A helical minibinder against 4-carboxymuconolactone decarboxylase

The starting design is a 65-residue minibinder whose three helices sit against a mostly helical, largely nonpolar patch of bacterial 4-carboxymuconolactone decarboxylase. Every effect described here rests on a computed assessment of a predicted interface, so neither structures nor outcomes are measured.

Target sequence: MTESMAARGDRIRREVLGDEHVDRSNQNASPFSKPVQDLVTEYCWGVAWGDDTLDRKTRSLLNIVMMVALNRRHELELHTKGALRNGVSPEEIQAALIQATIYCGVPAGMEGFRAAASVVDEEGR

Starting design: SDEQDERIFAFIQKAAARIARAAGIDVNSPEWKAVEQAKVDDFEAWKQGDHTGTKQRELMLKLLH

Folding the sequences together gives this model.
């Protein structure tokens, strides 16, 4: 039987970000936020992450550098954790952050390294 | 903390130089030293609350042309 896009999106999101995060996010959903969360699950996780043109490690590294560029600390921490779950090494994350520093500037790089370091230290890696 | 920030910045400089050397860039060249100094200037400004960080990026844009 073919997996629905909603089911595929939920599965991929859990595989990348972890069940605890997804369960907490679902528990905190409001009637206002639920339809948006459903759209993100299908479009972002089911369609975009489900497309195997880029593997999950590559997509996690792309998200890390995008969150550095946008100065999105919370999402940067989330996707750093997801990258580690996907098998991205701390060394690979460091390399991505060096490239982000070069192209985004030292302030963005400093903030990115502070966020990533907090995650790596918390995970004991 | 200020100590952590200094360690992070030192790591950035060291890692960038290691990658540059591996790629065949002369890390003793005046051009590379200018990149390193631009990062120092941007870092010092960042520590004082100026998060605009333009010097290293401006130099990179020139080098990409």
């Amino acid at each position: 039987m073919t997996e629905s896009m909603a089911a595929r999106g939920d599965r991929i999101r859990r595989e990348v970000l972890g069940d605890e995060h997804v369960d907490r996010s679902n528990q905190n959903a409001s009637p206002f936020s639920k339809p948006v969360q459903d759209l993100v699950t299908e479009y972002c996780w089911g369609v975009a992450w489900g497309d195997d043109t880029l593997d999950r490690k590559t997509r996690s590294l792309l998200n890390i550098v995008m969150m550095v560029a946008l100065n999105r600390r919370h999402e940067l921490e989330l996707h750093t954790k997801g990258a580690l779950r996907n098998g991205v090494s701390p060394e690979e994350i460091q390399a991505a952050l060096i490239q982000a520093t070069i192209y985004c500037g030292v302030p963005a790089g400093m903030e990115g390294f502070r966020a990533a370091a907090s995650v790596v230290d918390e995970e004991g890696r | 903390s200020d100590e952590q920030d200094e360690r992070i910045f030192a790591f950035i400089q060291k890692a960038a130089a290691r990658i540059a050397r591996a790629a065949g860039i002369d890390v003793n060249s005046p051009e590379w030293k200018a990149v390193e100094q631009a990062k120092v200037d941007d870092f010092e400004a960042w520590k004082q609350g100026d998060h605009t960080g333009t010097k290293q990026r401006e130099l990179m844009l020139k080098l990409l042309h």

On the binder's first helix, Ile8, Phe9, Phe11, Ile12, Ala15 and Ile19 together cover target Gln94, Ile98, Thr101, Met110 and Phe113, while Asp5 forms a salt bridge with target Arg114. The second helix sets Lys39 and Asp42 against target Val106 and Phe43 against Met110, and its Trp46 hydrogen-bonds to target Glu111. On the third, Gln56 hydrogen-bonds to the backbone of target Thr101, and Met60 rests on target Ile102. Each mutant is compared with its parent, the best design at that point.

K39A, in the second helix, is predicted to strengthen binding. The lysine lies against target Val106, which the alanine hardly reaches. Binder Gln56 moves its hydrogen bond from the backbone of target Thr101 to that of Val106, and binder His65 meets target Tyr103. Removing a long, charged side chain from beside a valine may let the helices settle more comfortably. This mutant becomes the parent.

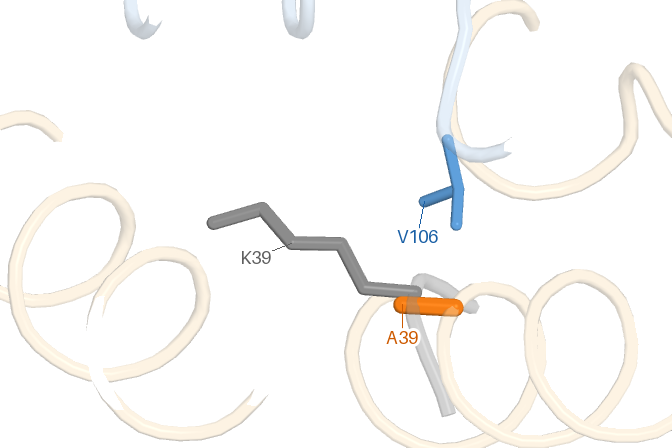
K39A beside target Val106, with the old side chain in gray, the new one in orange and target residues in blue. Only one of the repeated predictions is pictured each time, with dashes for its possible hydrogen bonds; the text counts only contacts that most of the models share.

With W46Y, also in the second helix, predicted affinity is about unchanged. Tyrosine keeps the tryptophan's contacts with target Pro107 and Met110 and its hydrogen bond to Glu111, although it misses Arg114, and binder His65 leaves target Tyr103. A smaller aromatic ring with a hydrogen-bond donor seems able to do much the same job. The parent stays as it is.

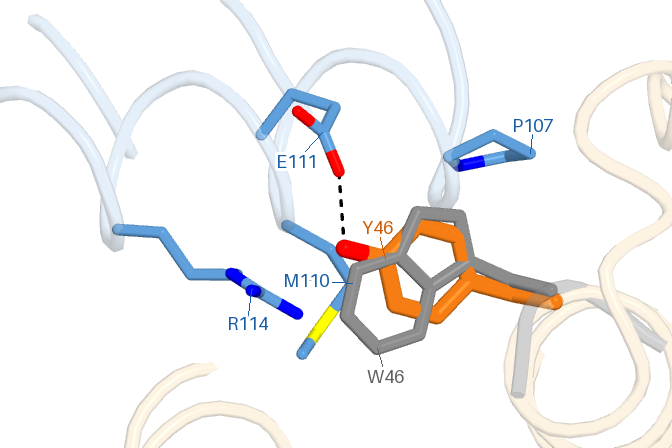
W46Y among target Pro107, Met110, Glu111 and Arg114.

D42V, one helical turn earlier, is predicted to weaken binding greatly. Binder Asp42 lies against target Val106, so valine might look like a natural partner, yet the mutant cannot be placed reliably on the target. Valine branches close to the backbone and suits helices poorly, which may matter, but there are no new contacts to explain the result.

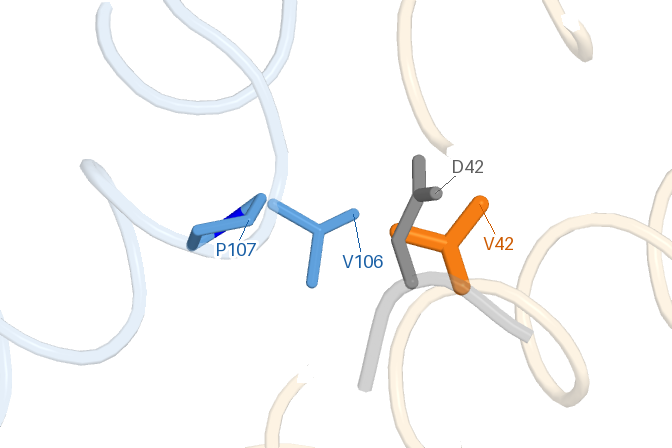
D42V next to target Val106 and Pro107.

Combining F9R and I12T in the first helix with L64M in the third is strongly disfavored by the calculation. In the parent, Phe9 covers target Val106 and Met110, Ile12 meets Ile98 and Phe113, and Leu64 only grazes Ile102. The mutant has no dependable binding geometry. Putting a charge and a hydroxyl into a nonpolar face is a plausible cause, though the changes cannot be separated.

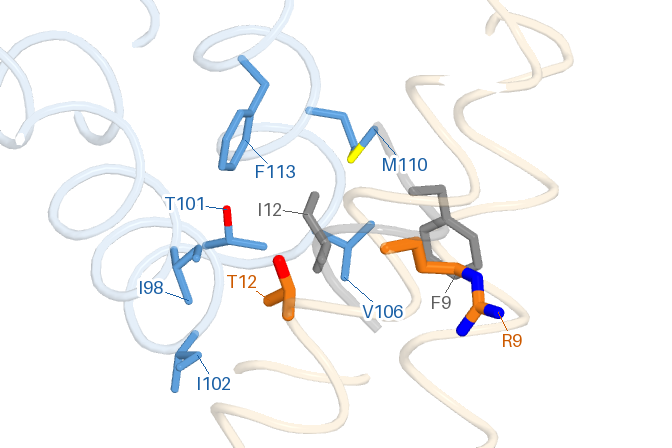
I12T and F9R facing target Ile98, Val106, Met110 and Phe113.

I19Y in the first helix, with A39S and W46Y in the second, leaves predicted binding much the same. Binder residue 19 trades target Ile102 for Ile98, and serine, like alanine, only brushes target Val106. Binder Tyr46 hydrogen-bonds to both Glu111 and Arg114 of the target, while His65 loses target Tyr103. The set appears tolerated but is not carried forward.

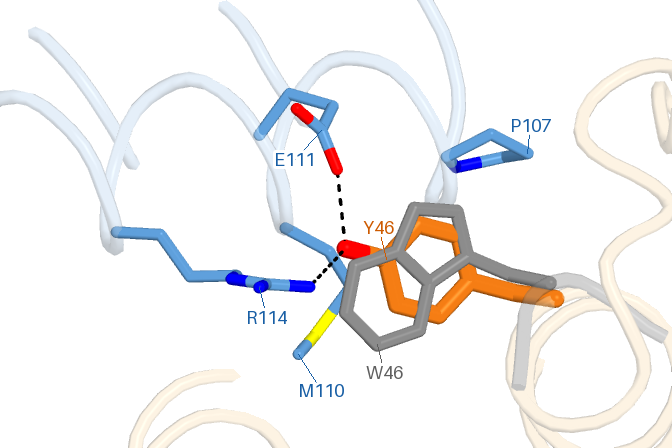
W46Y, one change of this set, with target Pro107, Met110, Glu111 and Arg114.

With G53P, in the loop between the second and third helices, the modelled interface improves. Proline makes as little contact with target Pro107 as glycine does, and the gains appear nearby. Binder Thr54 now rests on target Gly105 and Pro107, and binder Arg57 hydrogen-bonds to the backbone of target Tyr103. Proline restricts backbone motion, so it may hold the loop in a shape that presents these neighbors well. The parent now carries K39A and G53P.

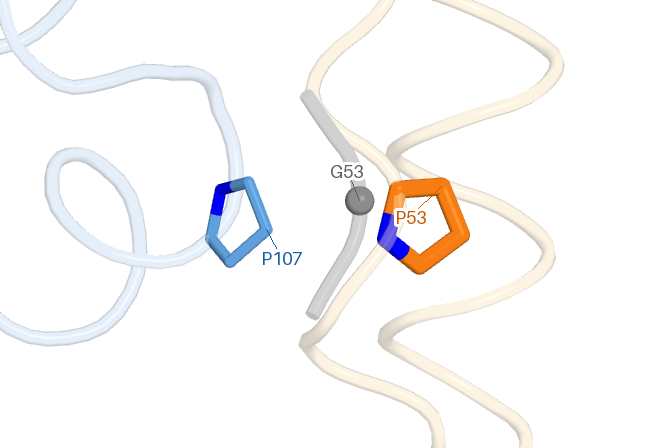
G53P near target Pro107.

Predicted affinity decreases when the loop changes P53M and T54Q are joined by Q56Y in the third helix. Binder Met53 stays marginal, and Gln54 keeps target Pro107 but not Gly105. Tyr56 spreads over target Thr101, Ile102 and Val106 without the glutamine's backbone hydrogen bond. Binder Leu64 gains target Tyr103, but His65 loses it and Ile19 loses target Ile102. Added bulk and a looser loop could both contribute.

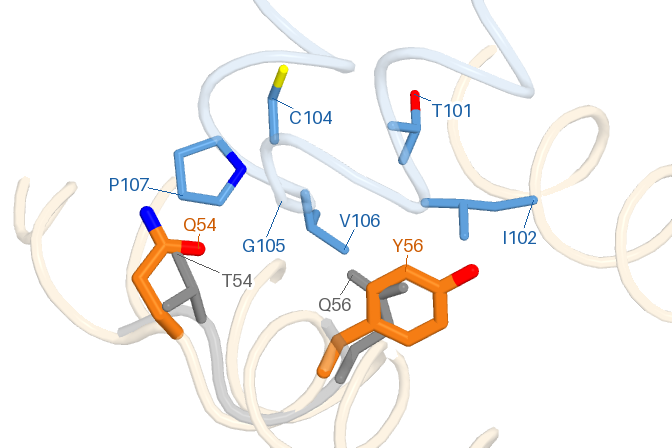
Q56Y and T54Q along target Thr101, Ile102, Gly105, Val106 and Pro107.

A15I, in the first helix, is disfavored by the calculation. Both side chains touch target Ile98, so the larger one finds no new partner, and binder Arg57 loses its hydrogen bond to target Tyr103. Alanine probably fills the available room already, and isoleucine may nudge the binder out of position.

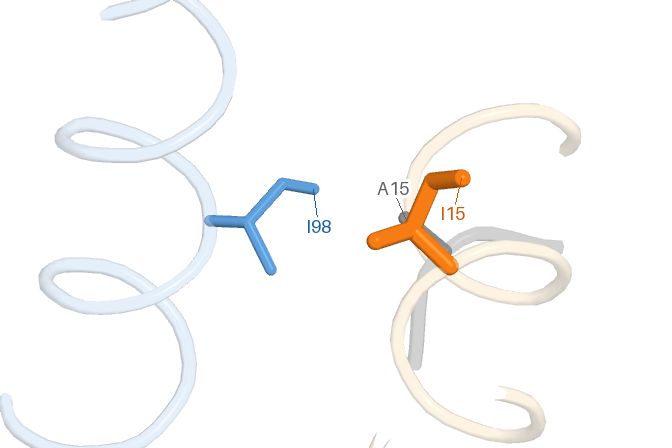
A15I against target Ile98.

F43L in the second helix, H51M in the loop and R57K in the third helix are together predicted to weaken binding sharply. In the parent, Phe43 meets target Met110, His51 meets Pro107, and Arg57 runs along Tyr103, Cys104 and Gly105. The mutant's placement is too uncertain to show what survives. With three parts of the interface altered at once, no single change can take the blame.

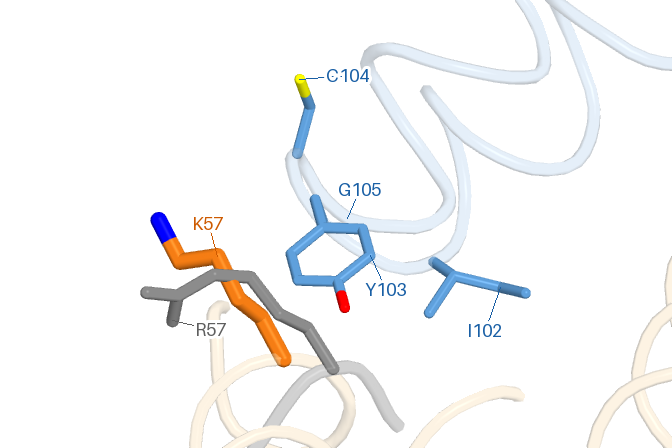
R57K beside target Ile102, Tyr103, Cys104 and Gly105.

With the loop change T54F, the modelled interface deteriorates greatly. Threonine fits against target Gly105 and Pro107, whereas phenylalanine leaves both for Cys104. A new contact between binder His51 and target Glu111 does not compensate. Since glycine has no side chain, the binder approaches bare backbone here, where a large ring may not fit.

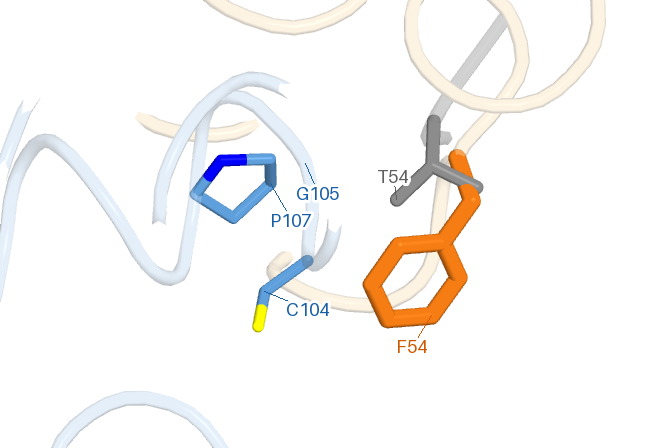
T54F with target Cys104, Gly105 and Pro107.

F11K, D42V and L61I, one in each helix, bring a large decrease in predicted affinity. The parent's Phe11 covers target Gln94, Ile98 and Phe113, its Asp42 meets Val106, and its Leu61 meets Tyr103. No trustworthy arrangement emerges for the mutant. D42V is very damaging alone in an earlier parent, so this result says little about the other two changes.

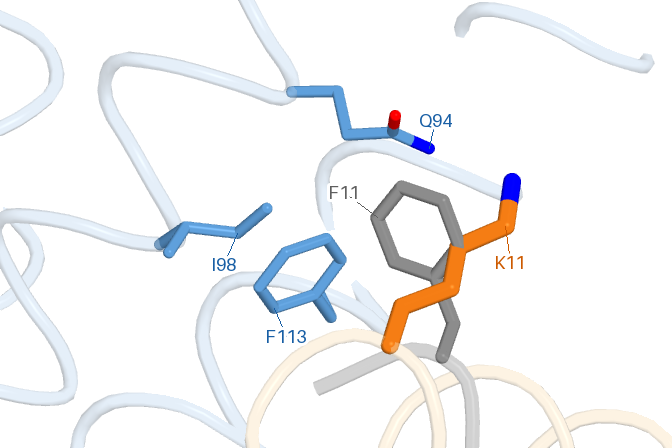
F11K facing target Gln94, Ile98 and Phe113.

The calculation strongly disfavors F11Q combined with D42Y and W46F, and again leaves the binder's position unresolved. Glutamine removes the ring that lies on target Ile98 and Phe113, tyrosine adds bulk beside target Val106, and phenylalanine has no side-chain donor for target Glu111. Any of these could be costly.

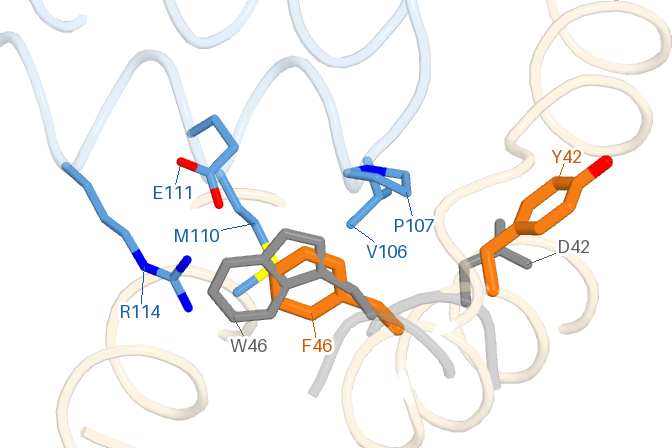
W46F and D42Y near target Val106, Pro107, Met110, Glu111 and Arg114.

F43V, in the second helix, is predicted to weaken binding by a wide margin. Valine still touches target Met110, but its surroundings rearrange. Binder Ile12 leaves target Ile98 and gains Val106 and Met110, binder Ala39 takes over from Asp42 at Val106, and binder Trp46 loses Met110. The phenylalanine ring seems to act as a spacer that keeps its neighbors aligned, so retaining a contact need not mean retaining the fit.

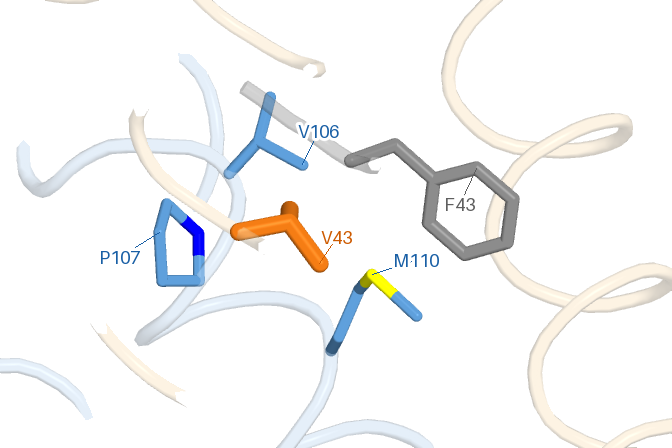
F43V beside target Val106, Pro107 and Met110.

F11Y, in the first helix, makes no appreciable difference to predicted affinity. Tyrosine covers target Gln94, Ile98 and Phe113 just as phenylalanine does, suggesting that the ring does the work and the hydroxyl is simply accommodated. The parent keeps Phe11.

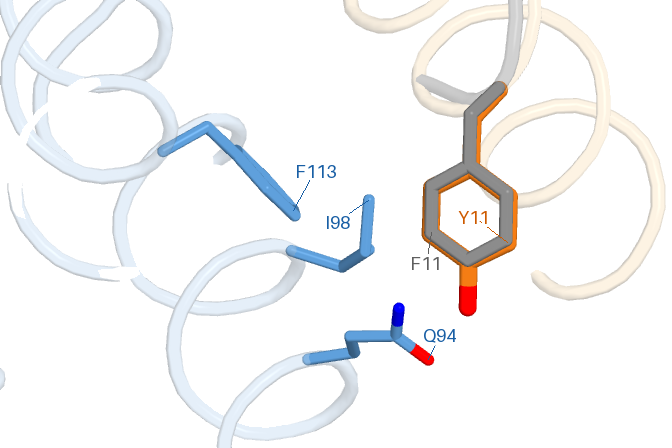
F11Y against target Gln94, Ile98 and Phe113.

When F11L and K14R in the first helix accompany T54D in the loop, the modelled interface deteriorates. Leucine keeps target Gln94 and Phe113 but misses Ile98, and binder residue 14 has no lasting contact in either form. Asp54 lets go of target Gly105 and Pro107, and binder Arg57 loses its hydrogen bond to target Tyr103. The losses at positions 11 and 54 are the likelier causes, though neither is isolated.

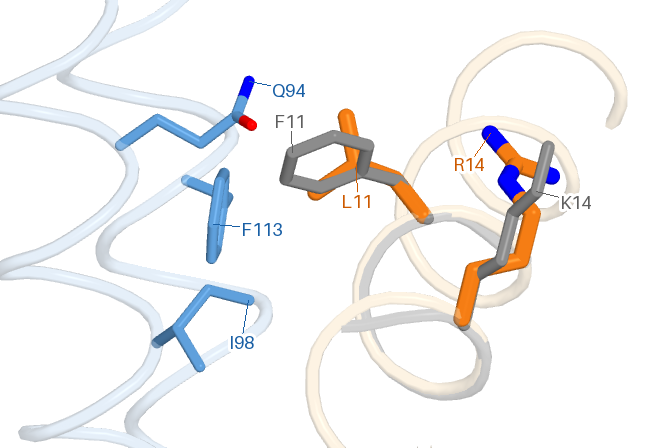
F11L and K14R with target Gln94, Ile98 and Phe113.

Predicted affinity increases when W46Y is combined with Q56A and R57K in the third helix. Binder Tyr46 keeps the hydrogen bond to target Glu111 and adds one to Arg114, while binder His51 gains contact with Glu111. Ala56 gives up the glutamine's bond to target Val106 and scarcely touches it. Lys57 follows target Tyr103, Cys104 and Gly105 without the arginine's backbone bond. Hydrogen bonds to a partner replace bonds to water, so losing them can cost little, and a smaller residue at 56 may ease crowding. All three changes pass into the new parent.

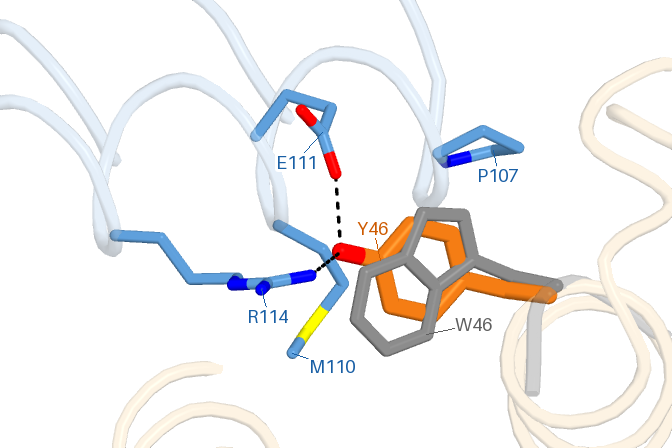
W46Y in this combination, shown with target Pro107, Met110, Glu111 and Arg114.

F9R, Y46S and L61I, spread over the three helices, are strongly disfavored by the calculation. The parent's Phe9 covers target Val106 and Met110, and its Leu61 meets target Tyr103. Serine is probably too short to replace Tyr46 across target Pro107, Met110, Glu111 and Arg114, and arginine looks ill suited to a nonpolar site. The mutant's binding mode is too uncertain to check either idea.

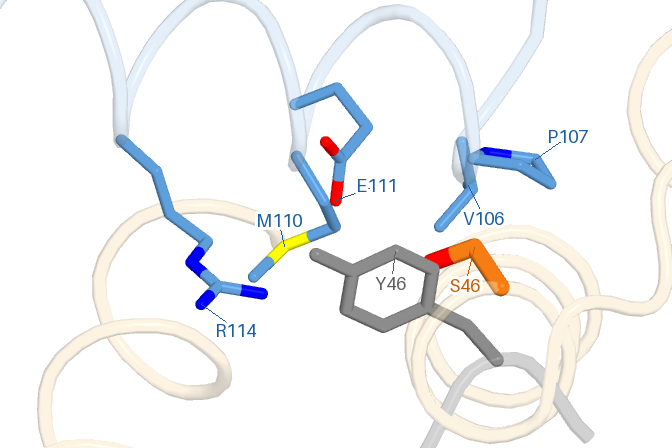
Y46S, with the mutant overlaid on the parent's pose, near target Val106, Pro107, Met110, Glu111 and Arg114.

K57R, which restores arginine in the third helix, leaves the modelled interface about as good as before. Both side chains lie along target Tyr103, Cys104 and Gly105, and arginine regains the hydrogen bond to the Tyr103 backbone. That bond apparently adds little here, and the parent keeps lysine.

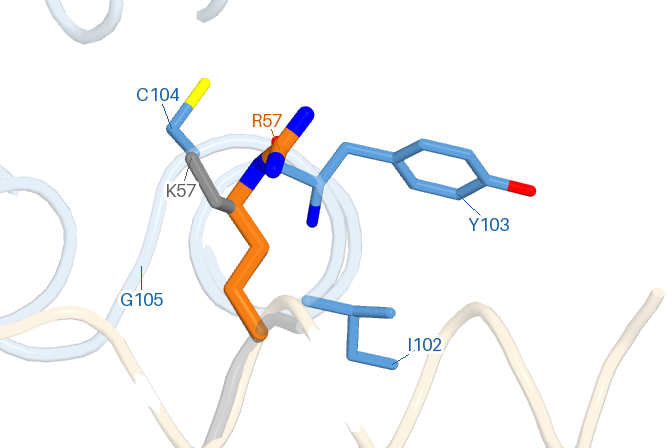
K57R alongside target Ile102, Tyr103, Cys104 and Gly105.

The best design overall carries K39A, W46Y, G53P, Q56A and R57K. Its interface is predicted with confidence, and the calculation strongly favors it over the start.

Final design: SDEQDERIFAFIQKAAARIARAAGIDVNSPEWKAVEQAAVDDFEAYKQGDHTPTKAKELMLKLLH

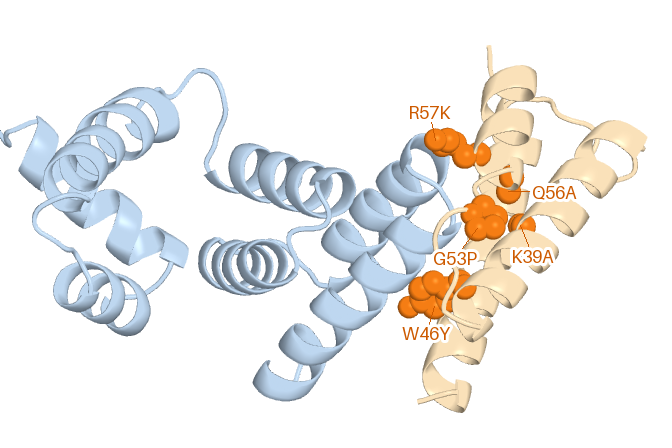
The final complex, with the target in pale blue, the binder in pale orange and side chains that differ from the start as orange spheres.

Against this target, the predictions favor a nonpolar face over Ile98, Val106, Met110 and Phe113, supplied by binder Ile8, Phe9, Phe11, Ile12 and Phe43 and edged by the salt bridge from Asp5 to target Arg114. Binder position 11 accepts phenylalanine or tyrosine, and 43 does best with phenylalanine. Position 46 suits a ring that can hydrogen-bond to target Glu111, either tryptophan or tyrosine. Around target Gly105, the favored binder has proline at 53, threonine at 54 and lysine or arginine at 57.

Small side chains are favored at binder positions 15 and 39, and perhaps at 56, although alanine there is seen only alongside other changes. The predictions argue against valine at 42 or 43, extra bulk at 15 or 54 and, less certainly because the evidence comes from combined changes, charged or small polar side chains in the first helix's nonpolar face.